Researcher: The target is a YhcH/YjgK/YiaL family protein: MFISNKSDSTATFLSNIPALKPVFDFLKNTDLSSLELGKHDISAGIFANVQEYDTKEEKLGRWESHKKYIDFQYIISGQERIKTTSNSKLTLKDDELDKKDALYYEKYQGSTSLIELHQDDFGVFLPEDAHEACLNLDSVSHVKKAVIKIPYSLLF

The starting design is a minibinder of 76 residues: VSLRIHIPRKLGERLEGSRFTAEELVEIIREELADDFDSDYVENIAQQIEAYEAEHGNRFRVREGGDDDVYFIEAQ

Backbone model:
């Protein structure tokens, strides 16, 4: 898992990984604020899902992870909280890998990491990095987000 | 707080002018977006619609915004 801002050293470090360079080129060369909702192809099977929503209370959140793709979640505007923990600590509830590349988990009351993402912050979630996203920080925020899907096989 | 959910252009163009219950709209969203969009996106929209109906009991419509390419789900 990586948590950074577009201007920070972790972003520079990740951008030097050849398989990730198209992601950072896309983020640099695209007017993100005018980007249309839905799927945008990047290269090599990498694509962005552009979303816009209001954040929600934690009780409405849902724990999930992905296996085929790595999540690169980039905040275009607004802010949100994401909870994360190893999927090894969670109890599987629904297996939607074949249809959606998603595993859904039961609510978890144990130890988690709490992540705050603001405009131009991003999180990188590998298959073991289960997350509960789209959560309020202090109050509801209107969020525009690019969820960039990176094939796991490009890096592993 | 009014409900205003930005949706993909292709879906907006198809649904504009119609009125929906939350159940009808959520079903359409889940069916129409499942193949081309992330599950987080689809379910976050569905959840917002369901939460709004539970609190306010409104029906919904899809409208074109000020720009021809922008579509919204709104409460009536």
């Amino acid at each position: 898992m990586f948590i950074s801002n577009k201007s920070d050293s972790t972003a520079t470090f990740l951008s030097n990984i050849p398989a990730l360079k198209p992601v950072f080129d896309f983020l640099k060369n695209t007017d993100l604020s005018s980007l249309e909702l839905g799927k945008h192809d990047i290269s090599a099977g990498i694509f962005a899902n552009v979303q816009e929503y209001d954040t929600k209370e934690e009780k409405l959140g849902r724990w999930e992870s992905h296996k085929k793709y790595i999540d690169f979640q980039y905040i275009i505007s607004g802010q949100e909280r994401i909870k994360t923990t190893s999927n090894s600590k969670l109890t599987l509830k629904d297996d939607e890998l074949d249809k959606k590349d998603a595993l859904y988990y039961e609510k978890y009351q144990g130890s988690t990491s709490l992540i705050e993402l603001h405009q131009d912050d991003f999180g990188v979630f590998l298959p073991e990095d289960a997350h509960e996203a789209c959560l309020n920080l202090d109050s509801v925020s209107h969020v525009k987000k690019a969820v960039i899907k990176i094939p796991y096989s490009l890096l592993f | 707080v009014s409900l205003r959910i930005h949706i993909p252009r292709k879906l907006g163009e198809r649904l504009e002018g119609s009125r929906f219950t939350a159940e009808e709209l959520v079903e359409i969203i889940r069916e129409e977006l499942a193949d081309d969009f992330d599950s987080d996106y689809v379910e976050n929209i569905a959840q917002q619609i369901e939460a709004y109906e539970a609190e306010h009991g409104n029906r919904f419509r899809v409208r074109e915004g000020g720009d021809d390419d922008v579509y919204f789900i709104e409460a009536q």

Where do they meet?

Modeller: The binder lies against a target strand running from Asn49 to Asp54, a loop containing Leu37 and Gly38, and nearby charged residues. It uses its first strand, its third helix and the loop leading into that helix. All structures and outcomes here are computed, so the verdicts reflect predicted interfaces rather than measured affinities. Each mutant is compared with the parent, the best design so far.

Researcher: Binder Tyr41, in the third helix, rests against target Gln51. What does Y41W do?

Modeller: It is predicted to destabilize the complex. The mutant has no reliable placement on the target, so its contacts are unknown. Tryptophan's larger ring system may fit poorly against the target strand.

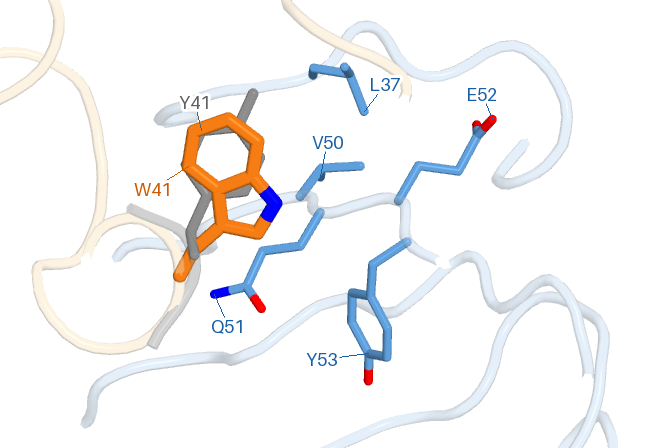
Y41W near target Val50, Gln51 and Glu52, with the old side chain gray, the new one orange and target residues blue. These views use one predicted model apiece and draw its polar contacts as dashes; some don't hold up in repeat predictions, and the text doesn't count them.

Researcher: What about Y41M, offering target Gln51 a flexible side chain in place of the ring?

Modeller: This swap is also predicted to destabilize the complex, and no clear binding mode emerges. Methionine may be a poor substitute for tyrosine's flat face and hydroxyl.

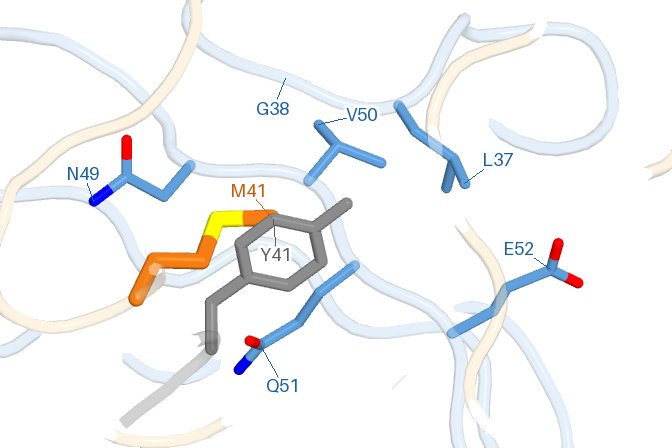
Y41M beside target Asn49, Val50 and Gln51.

Researcher: Consider H6N, P8K, S39M and Y41E together. Binder His6 and Ser39 hydrogen-bond to target Glu52 and Tyr104 respectively, Pro8 grazes target Leu37, and Tyr41 meets target Gln51.

Modeller: Together they are predicted to destabilize the complex. The binder's position is uncertain. Trading the ring at 41 for a charge could cost packing, but no single swap can be blamed.

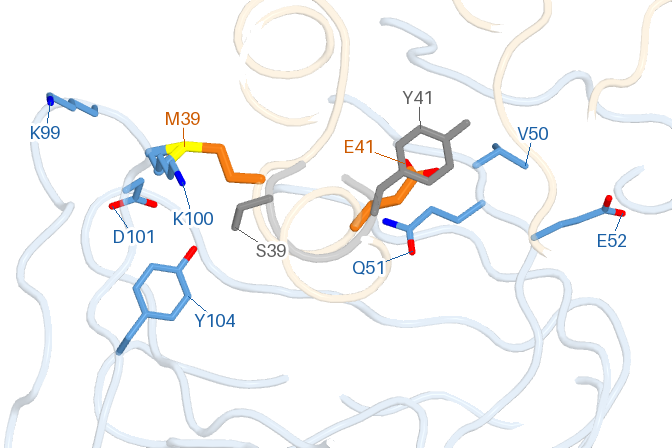
Y41E and S39M with target Gln51, Lys100 and Tyr104.

Researcher: Binder Phe37, in the loop before the third helix, lies over target Leu37 and Gly38. How does F37L fare?

Modeller: Leucine is predicted to destabilize the complex, leaving no dependable structure to inspect. Glycine has no side chain to cover its backbone, and a flat ring may lie against that surface better than a branched group.

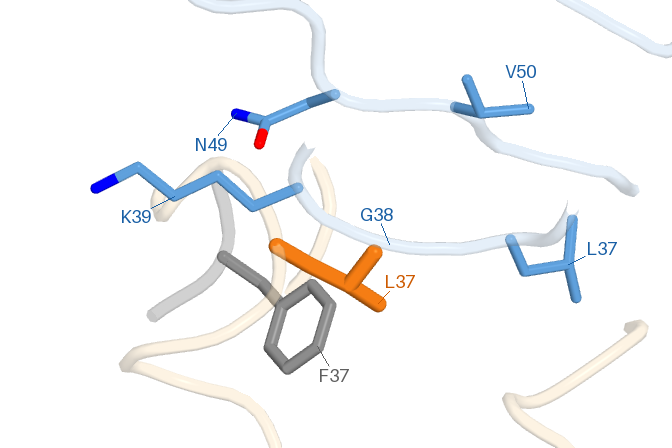
F37L next to target Leu37, Gly38 and Lys39.

Researcher: Next door, binder Asp38 touches target Asn49 and forms a salt bridge with target Lys149. And D38S?

Modeller: It is predicted to destabilize the complex. The new contacts can't be assigned, but serine is short and neutral, so losing the charge pair is a plausible cause.

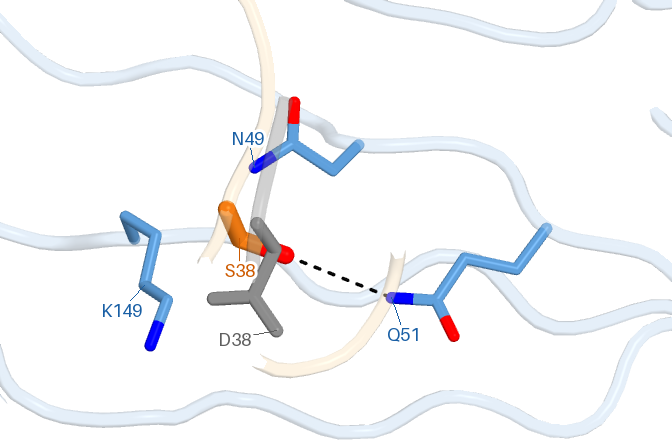
D38S with target Asn49, Gln51 and Lys149.

Researcher: Binder Asp40, early in the third helix, sits near the like charges of target Glu64 and Asp71. What happens with D40W?

Modeller: The swap is predicted to destabilize the complex, and the docking is unresolved. Any relief from repulsion may be outweighed by forcing a bulky ring into polar surroundings.

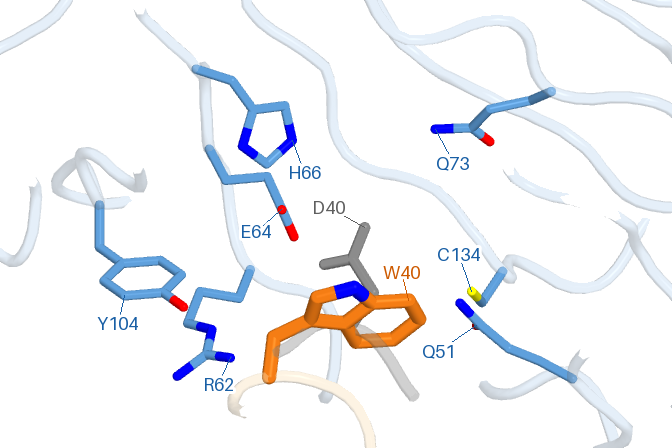
D40W among target Arg62, Glu64, His66 and Tyr104.

Researcher: P8I replaces the binder loop proline that just brushes target Leu37. What follows?

Modeller: Isoleucine there is predicted to destabilize the complex. No trustworthy arrangement emerges, and such a light original contact explains little. Proline's rigidity may help shape the loop.

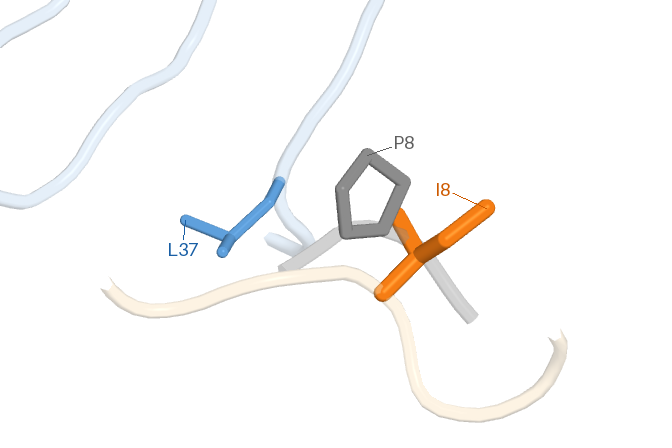
P8I beside target Leu37.

Researcher: Now take R9Y, F37M, E43R and Q47S. Binder Arg9 skims target Glu36, Phe37 covers target Leu37 and Gly38, and Glu43 touches target Arg62. Binder Gln47 hydrogen-bonds to target Lys56 and touches Leu60.

Modeller: This set is predicted to destabilize the complex, with no settled placement. Losing the ring at 37 or bringing a positive charge toward target Arg62 could contribute, though the effects aren't separable.

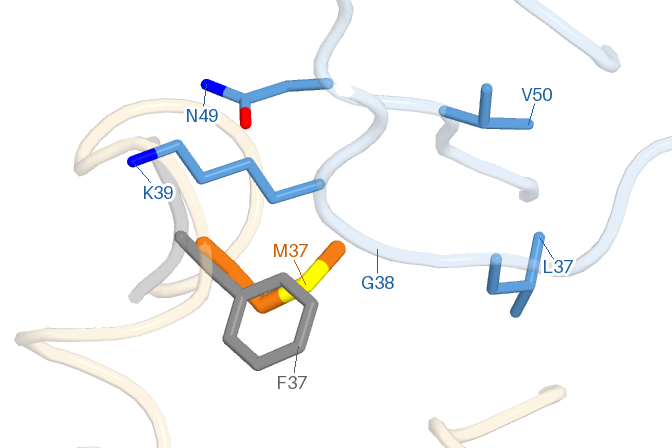
F37M, overlaid on the parent's pose, near target Leu37 and Gly38.

Researcher: Binder Ser39, in the third helix, touches target Lys100 and hydrogen-bonds to Tyr104. What does S39Y give?

Modeller: It is predicted to destabilize the complex, so the starting design remains the parent. The mutant's geometry is uncertain, but tyrosine holds its hydroxyl much farther out and may crowd this spot.

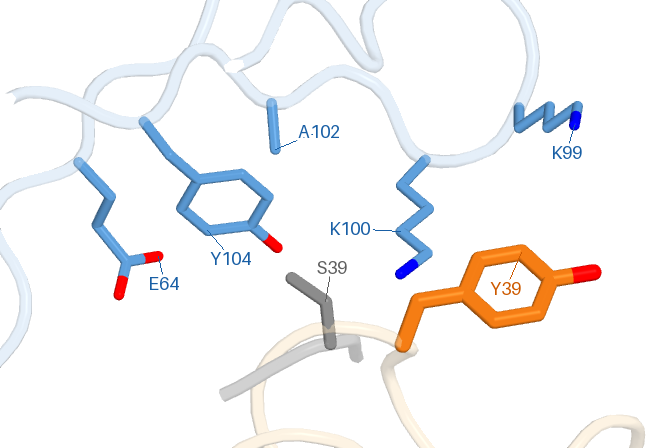
S39Y with target Lys99, Lys100 and Tyr104.

Researcher: Another mutant combines H6A, S39D, N44Q and V70R. Binder His6, on the first strand, hydrogen-bonds to target Glu52, and Ser39 to target Tyr104. Binder Asn44 only grazes the target around Tyr53, and loop residue Val70 has no lasting contact.

Modeller: These swaps are predicted to stabilize the complex greatly, and all four pass into the new parent. The binder shifts. Its Ala6 nestles against target Leu37 and Glu52, making a backbone-to-backbone hydrogen bond with the latter. Binder Arg70 forms a salt bridge with that same glutamate, Gln44 hydrogen-bonds to target Glu64, and Asp39 brushes target Lys99.

Elsewhere, binder Arg4 and Asp36 gain backbone hydrogen bonds with target Asp54 and Lys39 respectively, while binder Asp38 loses its salt bridge. A small residue at 6 may let the two strands pair, with arginine taking over the glutamate's side chain. No swap is isolated, so the credit belongs to the set.

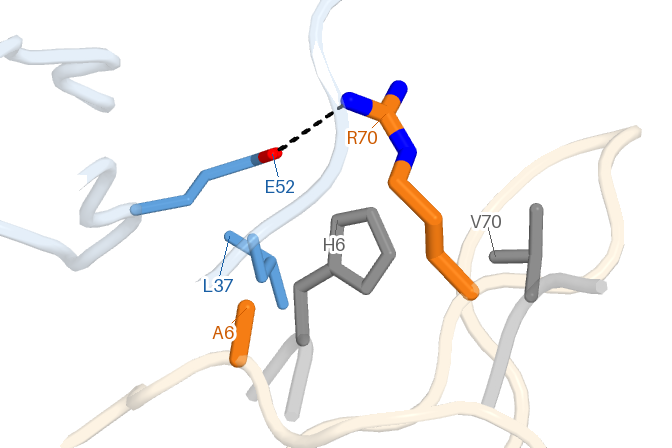
H6A and V70R with target Leu37 and Glu52.

Researcher: On that parent, what about R4Q, I5E, F37S and Y41F? Binder Arg4 pairs with target Asp54, and Ile5 lightly meets target Glu52 and Tyr53. The two rings still rest on the target's loop and Gln51.

Modeller: The combination is predicted to destabilize the complex severely. It yields no credible docking. Altering the pairing strand and both aromatic contacts may remove several supports at once.

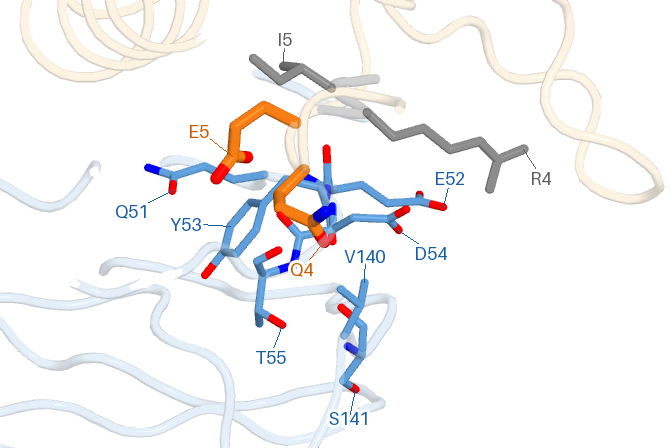
R4Q and I5E, overlaid on the parent's pose, along target Glu52, Tyr53 and Asp54.

Researcher: Binder Glu53, in the third helix, makes no consistent contact with the target. What does E53A do?

Modeller: It is predicted to stabilize the complex and is carried forward. Ala53 has no regular partner either, but binder Gln47 gains a hydrogen bond to target Leu60's backbone, and binder His56 gains one to target Glu57. Binder Tyr52 loses its packing against Leu60. The effect looks indirect, perhaps because alanine favors a helix and subtly changes how this one sits.

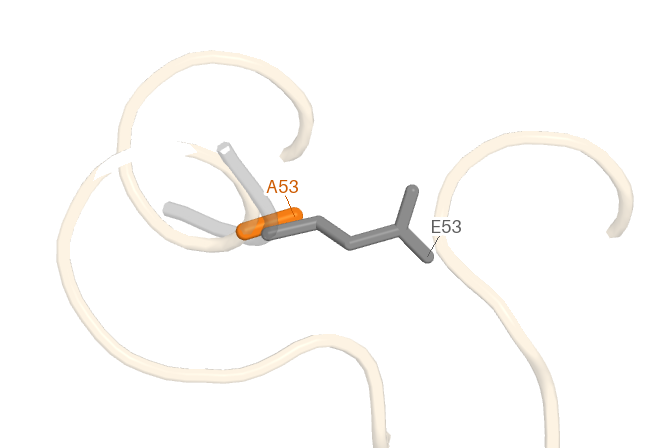
E53A, with no target residue close enough to draw.

Researcher: Next come R4Y, I7Q, F37Y and F72Y. Binder Arg4 now has a backbone bond and a salt bridge to target Asp54, plus a hydrogen bond to target His142. Binder Phe72 also touches His142, while Ile7 skims the target loop that Phe37 covers.

Modeller: They are predicted to destabilize the complex sharply, and the binder can't be placed with confidence. Losing arginine's charge and adding polar groups at hydrophobic positions are both possible causes.

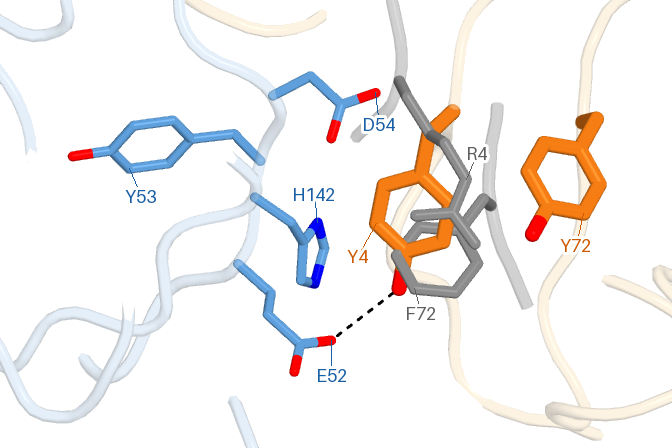
R4Y and F72Y near target Glu52, Asp54 and His142.

Researcher: And D39E, Y41F, R70Y and F72M? In the parent, these binder positions touch target Lys100, Gln51, Glu52 and His142 respectively, Arg70 through its salt bridge.

Modeller: This mutant is predicted to destabilize the complex by a wide margin. Its interface is undefined, though tyrosine at 70 cannot keep the salt bridge. Y41F again comes with other swaps, so the value of the hydroxyl at 41 stays unknown.

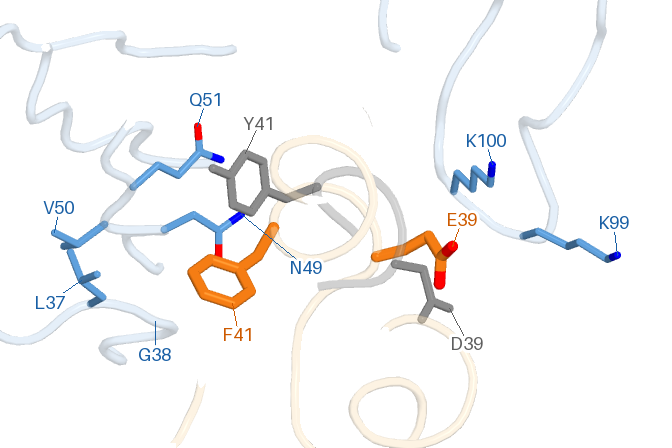
Y41F and D39E with target Gln51, Lys99 and Lys100.

Researcher: F37Q alone puts an amide where the binder's ring covers target Leu37 and Gly38. What is the result?

Modeller: Glutamine is predicted to destabilize the complex greatly. It hydrogen-bonds to target Gln51, and the binder moves. Binder Pro8 settles against target Leu37, and binder Arg9 and Asp39 gain salt bridges to target Glu36 and Arg62. However, binder Arg4 loses its backbone pairing with target Asp54 and its bond to His142. The ring may hold an alignment worth more than those new contacts.

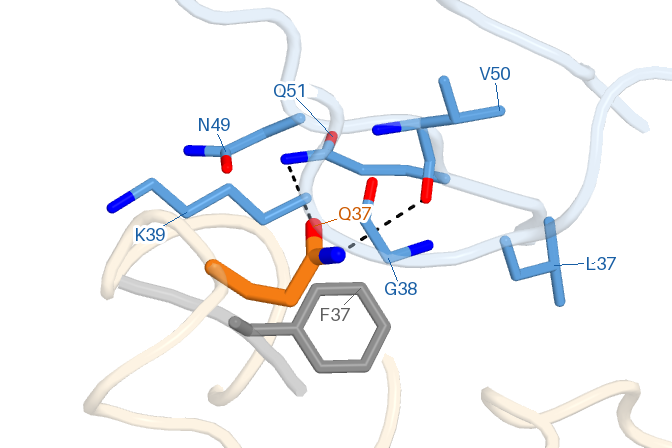
F37Q with target Leu37, Gly38 and Gln51.

Researcher: Binder Gln48, in the third helix, makes only glancing contact with target Lys56. What about Q48N?

Modeller: The swap is predicted to stabilize the complex and joins the parent. Asn48 hydrogen-bonds to that lysine. Being one carbon shorter, it may position its amide better and give up less freedom in doing so.

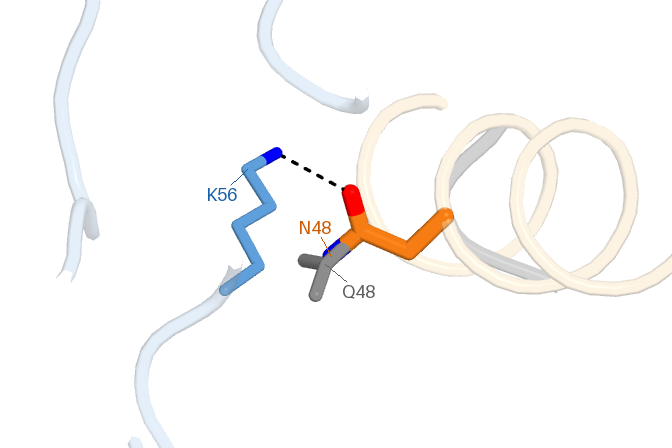
Q48N beside target Lys56.

Researcher: Binder Tyr41 still leans on target Gln51. How does Y41K compare?

Modeller: Lysine is predicted to destabilize the complex severely, with no reliable bound arrangement. As with tryptophan and methionine, the likely problem is a poorer match to a surface that suits tyrosine's size and shape.

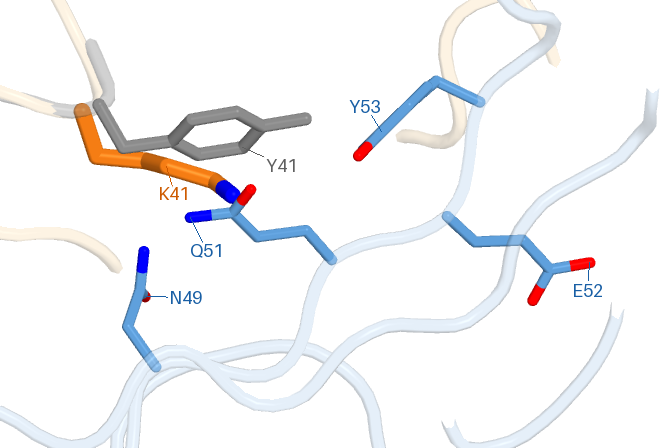
Y41K, overlaid on the parent's pose, near target Asn49, Gln51 and Tyr53.

Researcher: Binder Ala6 touches target Leu37 and pairs with target Glu52's backbone. What does A6K do?

Modeller: It is predicted to destabilize the complex greatly, and its contacts can't be established. Lysine could in principle attract the glutamate, but a long side chain probably keeps the strands apart, as the original histidine may have done.

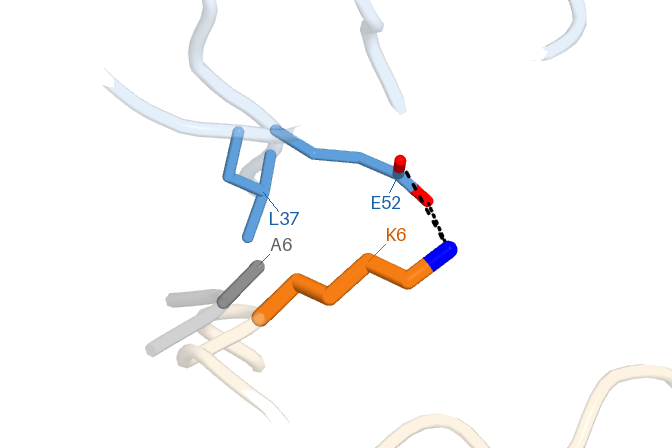
A6K with target Leu37 and Glu52.

Researcher: Which design comes out best overall?

Modeller: The one carrying H6A, S39D, N44Q, Q48N, E53A and V70R. Together these are predicted to stabilize the complex greatly relative to the start, with a confidently modelled interface. Its sequence is: VSLRIAIPRKLGERLEGSRFTAEELVEIIREELADDFDDDYVEQIAQNIEAYAAEHGNRFRVREGGDDDRYFIEAQ

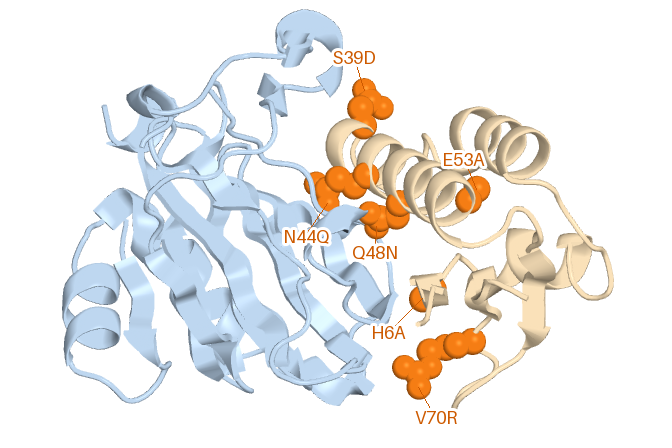
The final complex, with the target pale blue, the binder pale orange and side chains that differ from the start as orange spheres.

Researcher: So what does this target want from a binder?

Modeller: The predictions favor backbone pairing with target Glu52 and Asp54, here through a small alanine at binder position 6 and through Arg4. They also favor phenylalanine at 37 over target Leu37 and Gly38, and tyrosine at 41 against target Gln51. Binder Arg70 supplies a positive partner for target Glu52, and Phe72 a ring against target His142, though neither is tested alone.

Along the binder's third helix, the favored design has a short amide at 48 for target Lys56, alanine at 53 and, as part of a combined change, glutamine at 44 for target Glu64. The predictions argue against long side chains at 6, bulky rings at 39 or 40, and giving up the binder's Pro8, Phe37, Asp38 or Tyr41. Above all, they favor keeping the strands paired and the rings seated, even when another arrangement offers new salt bridges.